# A helical minibinder on a DUF6916 domain

The starting design was a 79-residue minibinder that laid its second and third helices against the strands and neighbouring loops of a DUF6916 domain-containing protein from Sphingomonadales. The structures and binding effects described here came from a prediction model and are best read as plausible estimates, since none was measured.

Target sequence: MSDLTVDDFAVGEDYSVGAAEGLVLHLDLVQPLPQAVREGGGFRLEFVGPTAPVLPQAIYALSRDGEQRDIFLVPVARDARGVRYEAIFN

Starting binder sequence: QRFAGLSKEEKERVLEELYREVREKLKRRAGLPADKKDQILGHAQHTLEEGKEDLKAGKPPESHEESYERLLELIRALQ

Co-folded model of the target and the binder:
């Protein structure tokens, strides 16, 4: 039942990570993927989290406003400002 | 194992083979819902495309070596 679209995500909002007490990821970027075969168009999300801990690639339960979604996240960058994670809907 | 020493064409074939291995492991994975498999496969495909573009653009090897490592990590996670 997972017809996730770009409208299910709000740029500039914070998401709680269900199994990680107090860990919040900030949705910083939504980027269209025009070559994707996904109905309604593909999209790419970038989340920013704290410098530590670094979440390994896995499926995480991300929550906002009482709604939870299982999202596959991959860490793709790390610097003094934090860790960036990518989710791809292709 | 020695991805860095391969030619451009060999690197592309290796990346494509790793992508196919991710696809095959996802196909056989029981207990993972189709939408989660689609997310993982979509990420693998994006990683492959970035690696191939970086090779064609002649970027420093760090960029496509990262693509190689990410695909390997996906395969390892799907063991």
């Amino acid at each position: 039942m997972s017809d996730l679209t770009v409208d299910d995500f709000a740029v500039g909002e914070d998401y709680s990570v269900g199994a990680a007490e107090g860990l919040v990821l900030h949705l910083d970027l939504v980027q269209p993927l025009p070559q994707a075969v996904r109905e309604g168009g593909g999209f790419r999300l970038e989340f920013v989290g704290p410098t530590a801990p670094v979440l390994p690639q896995a499926i995480y339960a991300l929550s906002r406003d009482g709604e939870q979604r299982d999202i596959f996240l991959v860490p793709v960058a790390r610097d003094a400002r934090g860790v960036r994670y990518e989710a791809i809907f292709n | 194992q020695r991805f860095a020493g391969l030619s451009k064409e060999e690197k592309e074939r290796v990346l494509e083979e790793l992508y196919r291995e991710v696809r095959e492991k996802l196909k056989r994975r029981a207990g993972l819902p189709a939408d989660k498999k689609d997310q993982i496969l979509g990420h693998a495909q994006h990683t492959l495309e970035e690696g191939k573009e970086d090779l064609k653009a002649g970027k420093p090897p760090e960029s496509h070596e990262e693509s190689y490592e990410r695909l390997l990590e996906l395969i390892r996670a799907l063991q």

Helix 2 supplied most of the contacts. Its Q39 hydrogen-bonded to the backbone of a target strand, I40 rested on target F72, and H43 lay among target F72, V74, E86 and I88. Helix 3 ran alongside, touching target Q57, F72 and V76. Each candidate was made from the incumbent, the best design up to that point, and compared with it. All changes were to the binder.

## The strand backbone and the flanking helix

The first candidate combined D35Y and Q39F in helix 2. D35 had touched target S2, while Q39 had hydrogen-bonded to the backbone of target D70 and F72 and rested against F89. Computed binding went down sharply, and the model could not place the binder with confidence. Phenylalanine cannot make the side-chain hydrogen bonds of glutamine, a likely cost, although the tyrosine may have contributed too.

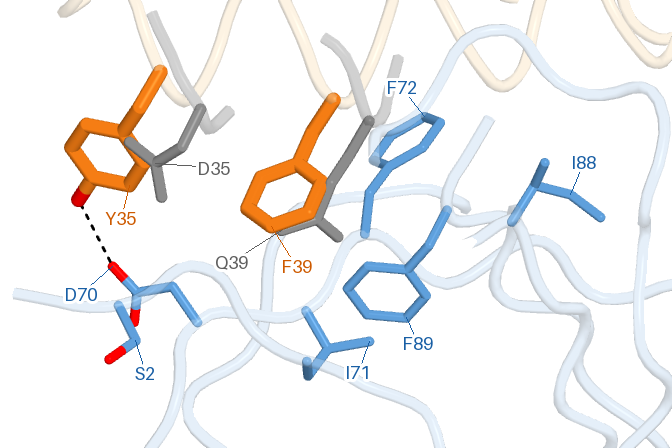
Q39F and D35Y near target S2, D70, F72 and F89, with old side chains in gray, new ones in orange and target residues in blue. Throughout, dashed lines are the polar contacts of just the one model drawn; the text follows the consensus of the predictions, so the two can differ.

In helix 3, E73Q replaced an acid that lay against target Q57 with the matching amide. The candidate ranked about level with the incumbent, which was retained. Q73 only grazed Q57, suggesting that neither the charge nor the closeness of this contact mattered much.

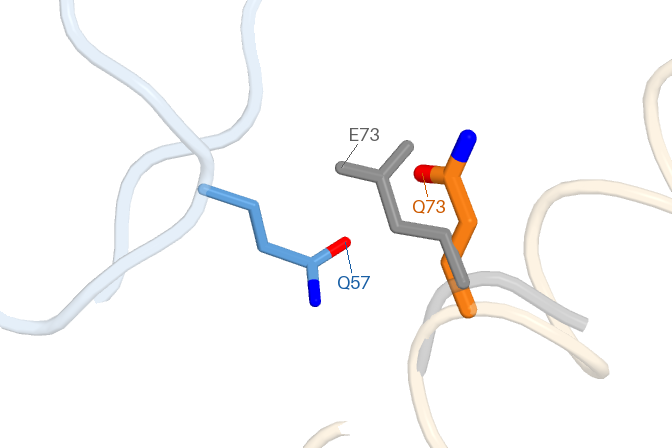
E73Q beside target Q57.

I40R and E66L came together. I40, in helix 2, had sat on target F72, and E66, in helix 3, had just brushed target V76. The pair underperformed badly in silico, leaving no reliable binding pose. A long, charged arginine is plausibly a poor substitute for a compact hydrocarbon on an aromatic ring, but its effect was not separated from that of E66L.

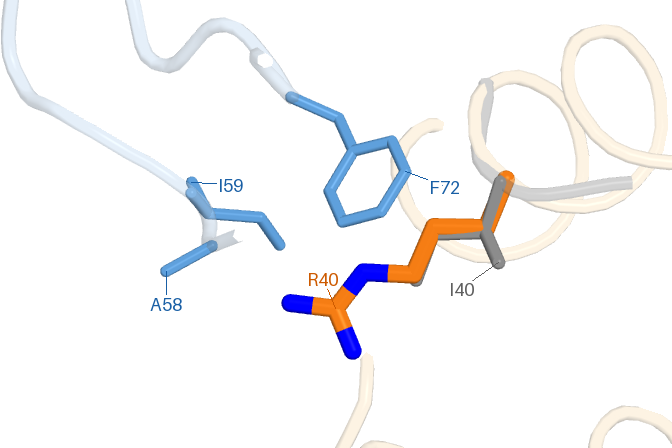
I40R, overlaid on the earlier design's pose, with target A58, I59 and F72.

Another candidate paired R70L with A77Q, both in helix 3. R70 had leaned on target V76, and A77 had scarcely reached target Q57. This design was expected to be a much stronger binder and became the incumbent. L70 now met target V74, Q77 hydrogen-bonded to the backbone of Q57, and binder I40 gained contact with target I59. Leucine suits a nonpolar neighbour, and glutamine offers reach and polarity that alanine lacks, so either change or both could have been responsible.

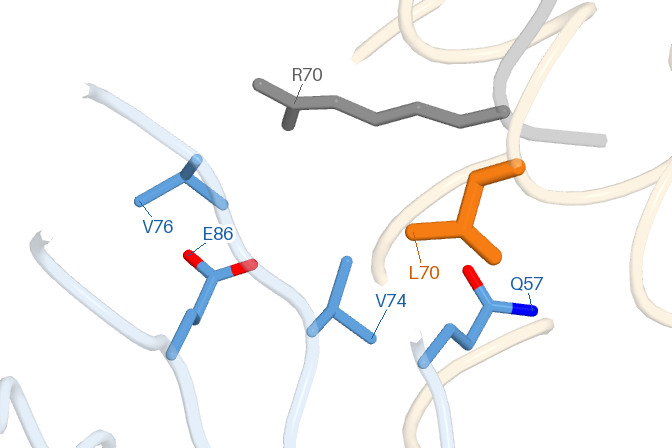
R70L with target Q57, V74, V76 and E86.

## The central site and its neighbours

H43I altered the middle of helix 2, where histidine touched target F72, V74, E86, A87 and I88 and hydrogen-bonded to E86. The change was expected to hurt severely, and no dependable pose emerged. Although much of this site is nonpolar, isoleucine probably fitted it poorly, being branched rather than flat and having no polar group for E86.

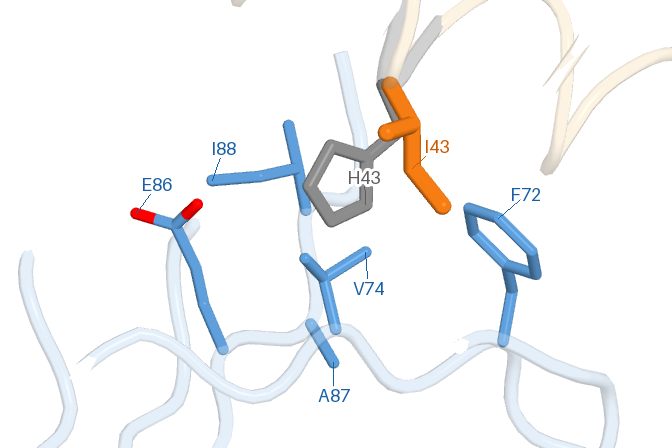
H43I, superimposed on the earlier design's pose, among target F72, V74, E86, A87 and I88.

Nearer the start of helix 2, K36 lay against target I59 and D70 and formed a salt bridge with the latter. With K36R, computed binding went down. Arginine kept the same partners and the salt bridge, so the contacts did not explain the loss.

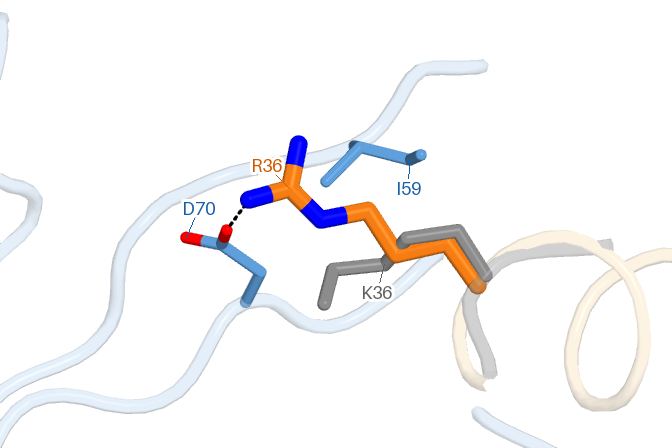
K36R next to target I59 and D70.

H43Q was combined with L70R, replacing the histidine bonded to target E86 and returning arginine to the position where leucine touched target V74. The candidate ranked far lower. Q43 kept a hydrogen bond to E86 but no longer reached target A87, and R70 went back to target V76. Binder Q39, I40 and H46 also lost packing against target F72, I59 and L33, respectively. The fit appeared to loosen broadly, though the blame could not be divided between the changes.

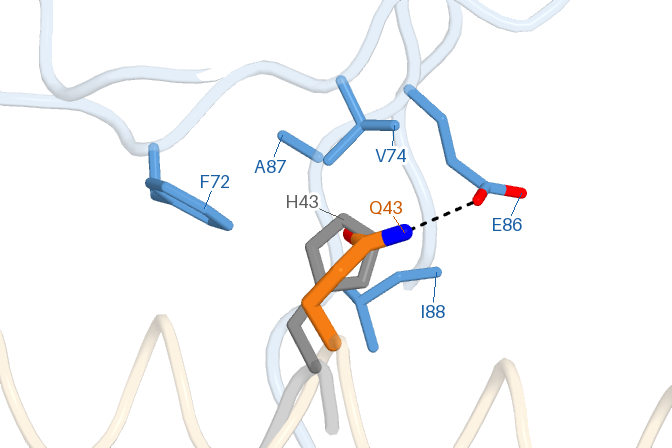
H43Q facing target F72, V74, E86, A87 and I88.

One turn beyond H43, binder H46 rested on target L33 and I88. The H46Y candidate outperformed the incumbent in silico and took its place. Tyrosine had the same partners, and its larger ring may have covered these aliphatic side chains better. Elsewhere, binder D35 touched target S2, K36 traded its salt bridge with target D70 for a hydrogen bond to that residue's backbone, and Q39 lost its own bond to that backbone.

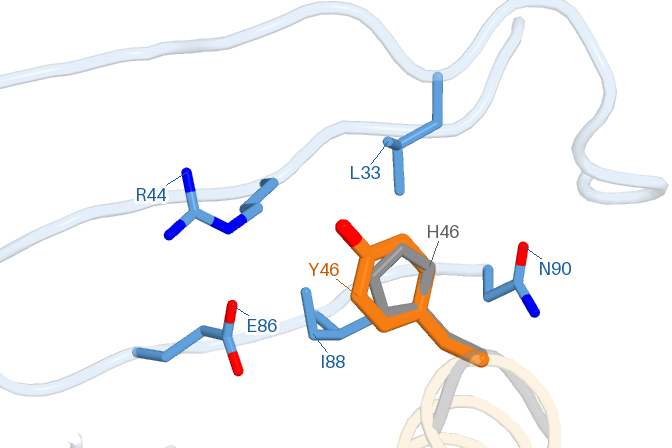
H46Y with target L33, R44, E86, I88 and N90.

H43Y made the same substitution at the central histidine, which still spanned target F72, V74, A87 and I88 and bonded to E86. The result was expected to be a weaker binder. Y43 stayed on F72, V74 and I88 but lost E86 and A87, while binder L70 came away from target V74. An aromatic ring alone was apparently insufficient, perhaps because tyrosine carries its polar group too far out for this site.

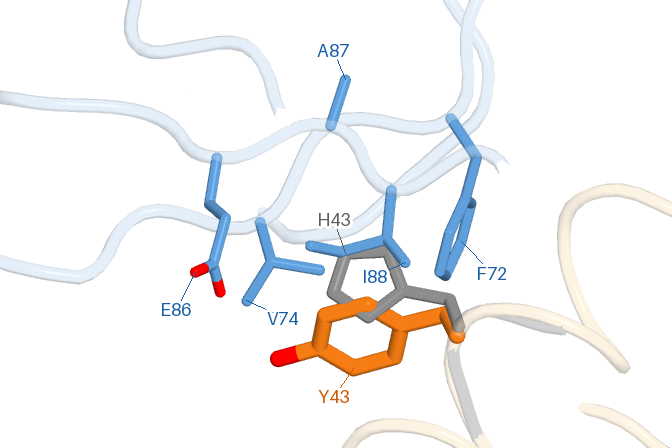
H43Y amid target F72, V74, E86, A87 and I88.

## The rim of the interface

Q39V shortened a residue that hydrogen-bonded to the backbone of target F72 and lay against F72 and F89. Computed binding fell steeply. Valine made only glancing contact with target F72 and I88, and the hydrogen bond was gone. Made alone, this change supported the inference that position 39 needed a polar side chain long enough to reach the strand backbone. Valine's poor fit to helices may have added to the cost.

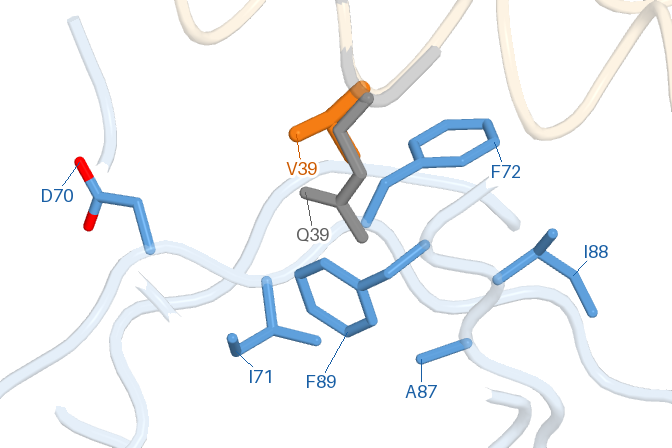
Q39V near target D70, F72, I88 and F89.

At the end of helix 3, Q77 hydrogen-bonded to both the backbone and the side chain of target Q57. Q77I was expected to hurt binding. Isoleucine could make neither bond and hardly met Q57, which suggested that the glutamine was contributing in its own right.

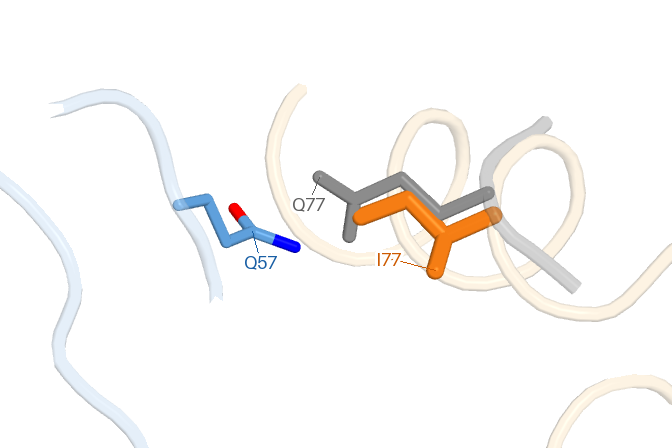
Q77I beside target Q57.

Y46N put a small amide in place of the ring covering target L33 and I88. This candidate ranked far below the incumbent, and its position on the target became uncertain. Asparagine was presumably too short and too polar to cover those side chains.

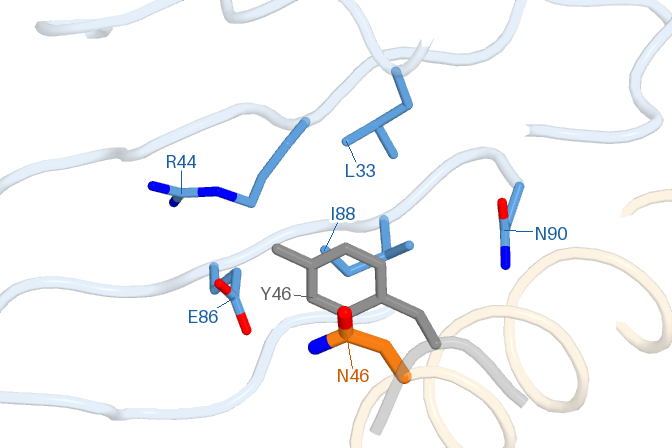
Y46N with target L33, R44, E86, I88 and N90.

L70M and L74F exchanged two leucines of helix 3. L70 had touched target V74 and made a backbone hydrogen bond to target Q57, and L74 had rested on target F72. Together they were expected to give a much weaker binder. M70 kept the backbone bond but packed against Q57 instead of V74, and F74 spread over target A58, I59 and F72. In helix 2, H43 lost target A87, and G42 lost a backbone hydrogen bond to target N90. The new side chains may have pushed the binder out of register, but neither was tested alone.

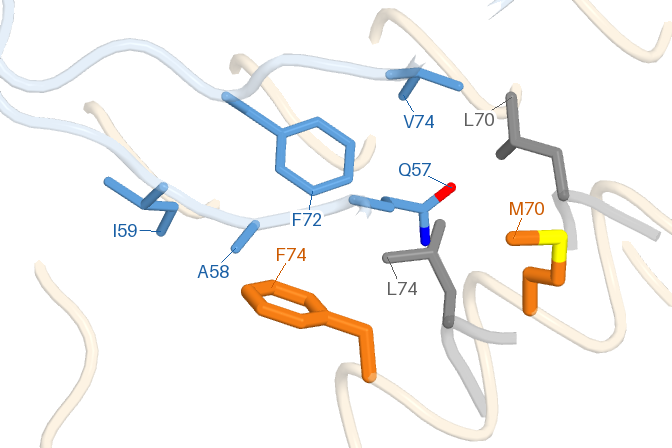
L74F and L70M against target Q57, A58, I59, F72 and V74.

## Along the face of helix 2

H43V placed a small hydrophobic residue where histidine had bridged the nonpolar patch around target F72 and the carboxylate of E86. It underperformed by a wide margin in silico, with no trustworthy pose. Like isoleucine, valine offered neither a flat ring nor a partner for E86, which probably accounted for their similar fates.

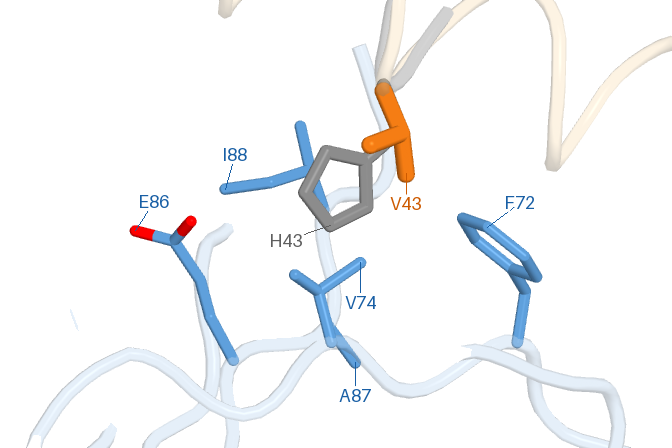
H43V, laid over the earlier design's pose, with target F72, V74, E86, A87 and I88.

With H43K, the histidine bonded to target E86 gave way to a flexible, positively charged side chain. The candidate ranked lower. Lysine formed a salt bridge with E86 and touched target F72, V74 and I88, but it missed A87, as glutamine and tyrosine had. Pairing with the acid did not seem to make up for losing the fit of the imidazole ring.

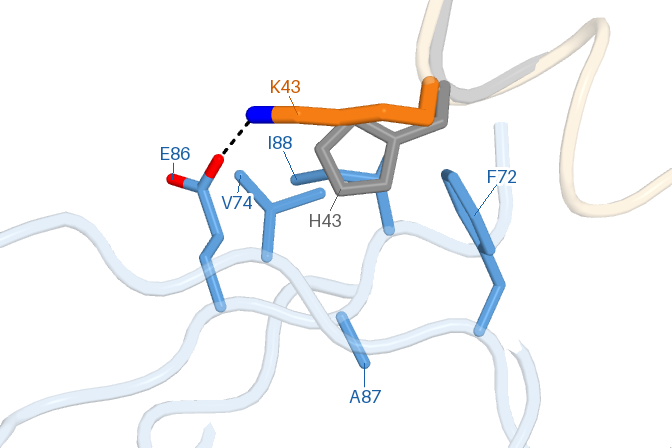
K43 in place of H43 among target F72, V74, E86, A87 and I88.

K36H changed the lysine that lay on target I59 and D70 and, in this incumbent, hydrogen-bonded to the D70 backbone. Computed binding went up, and the candidate became the incumbent. H36 kept both neighbours and hydrogen-bonded to the D70 side chain. Binder Q39 regained its bond to the D70 backbone while losing some packing on target F72, and binder D35 now lay close to the like-charged D70. Given the earlier arginine result, a compact hydrogen-bonding group seemed to suit this spot better than a long cation.

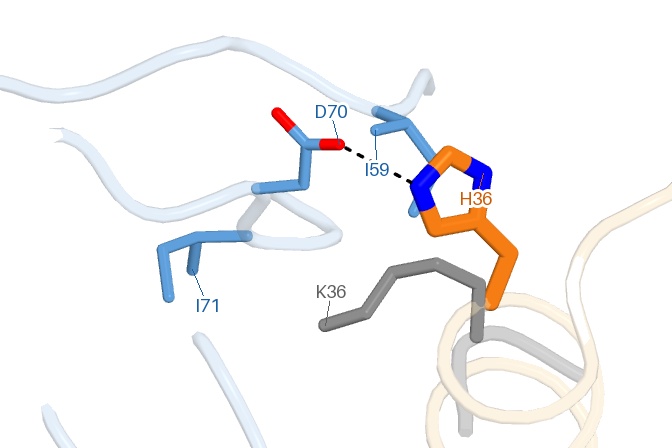
K36H with target I59, D70 and I71.

## The ends of the contact surface

D35E and Q77L were applied together. D35 had touched target S2 and sat near target D70, while Q77 had hydrogen-bonded to the backbone of target Q57. The combination was expected to hurt. E35 kept S2 and was no longer close to D70, but L77 only skimmed Q57, and binder L70 lost its backbone bond to that residue. The resemblance to Q77I pointed to the missing glutamine, although the effect of D35E alone remained unknown.

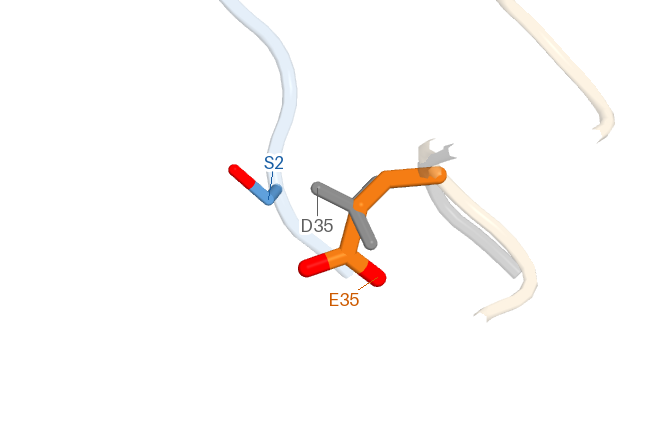
D35E beside target S2.

Y46K replaced the ring on target L33 and I88 with a long, charged chain. The candidate underperformed the incumbent in silico. Lysine still reached both residues, but the backbone hydrogen bonds from binder G42 to target N90 and from binder L70 to target Q57 disappeared. Its methylenes may have stood in partly for the ring, as asparagine could not, while seating the binder less well.

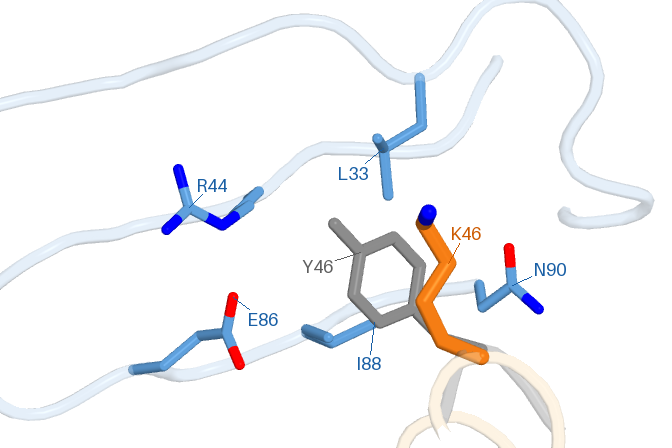
Y46K with target L33, R44, E86, I88 and N90.

## What the target favored

The best design overall carried K36H, H46Y, R70L and A77Q. It ranked far higher than the starting design, and its interface was predicted with confidence.

Final binder sequence: QRFAGLSKEEKERVLEELYREVREKLKRRAGLPADHKDQILGHAQYTLEEGKEDLKAGKPPESHEESYELLLELIRQLQ

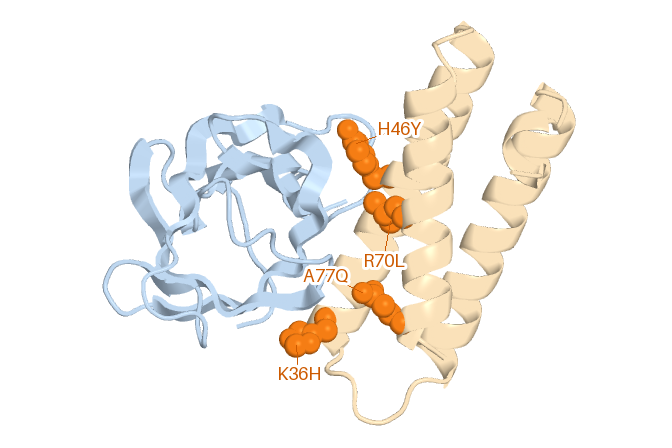
The final complex, with the target in pale blue, the binder in pale orange and the side chains that differ from the start as orange spheres.

The predictions favored a hydrophobic core contact bordered by well-placed hydrogen bonds. At its centre, binder position 43 called for histidine, which packed among target F72, V74, A87 and I88 while bonding to E86. Every replacement ranked lower. Position 46 did best with a broad aromatic side chain, tyrosine, over target L33 and I88. Aliphatic I40, L70 and L74 completed the cover of target F72 and V74, though the evidence for these came only from paired changes.

Around that core, the predictions favored glutamine at binder position 39 for the backbone of target D70 and F72, glutamine at 77 for target Q57, and histidine at 36 for target D70. Position 73 accepted acid or amide alike. They weighed against hydrophobic replacements for those glutamines, branched aliphatic residues at 43 and a short polar residue at 46. They also gave no support to choosing a long cation simply because a target acid lay nearby: beside both D70 and E86, histidine ranked higher.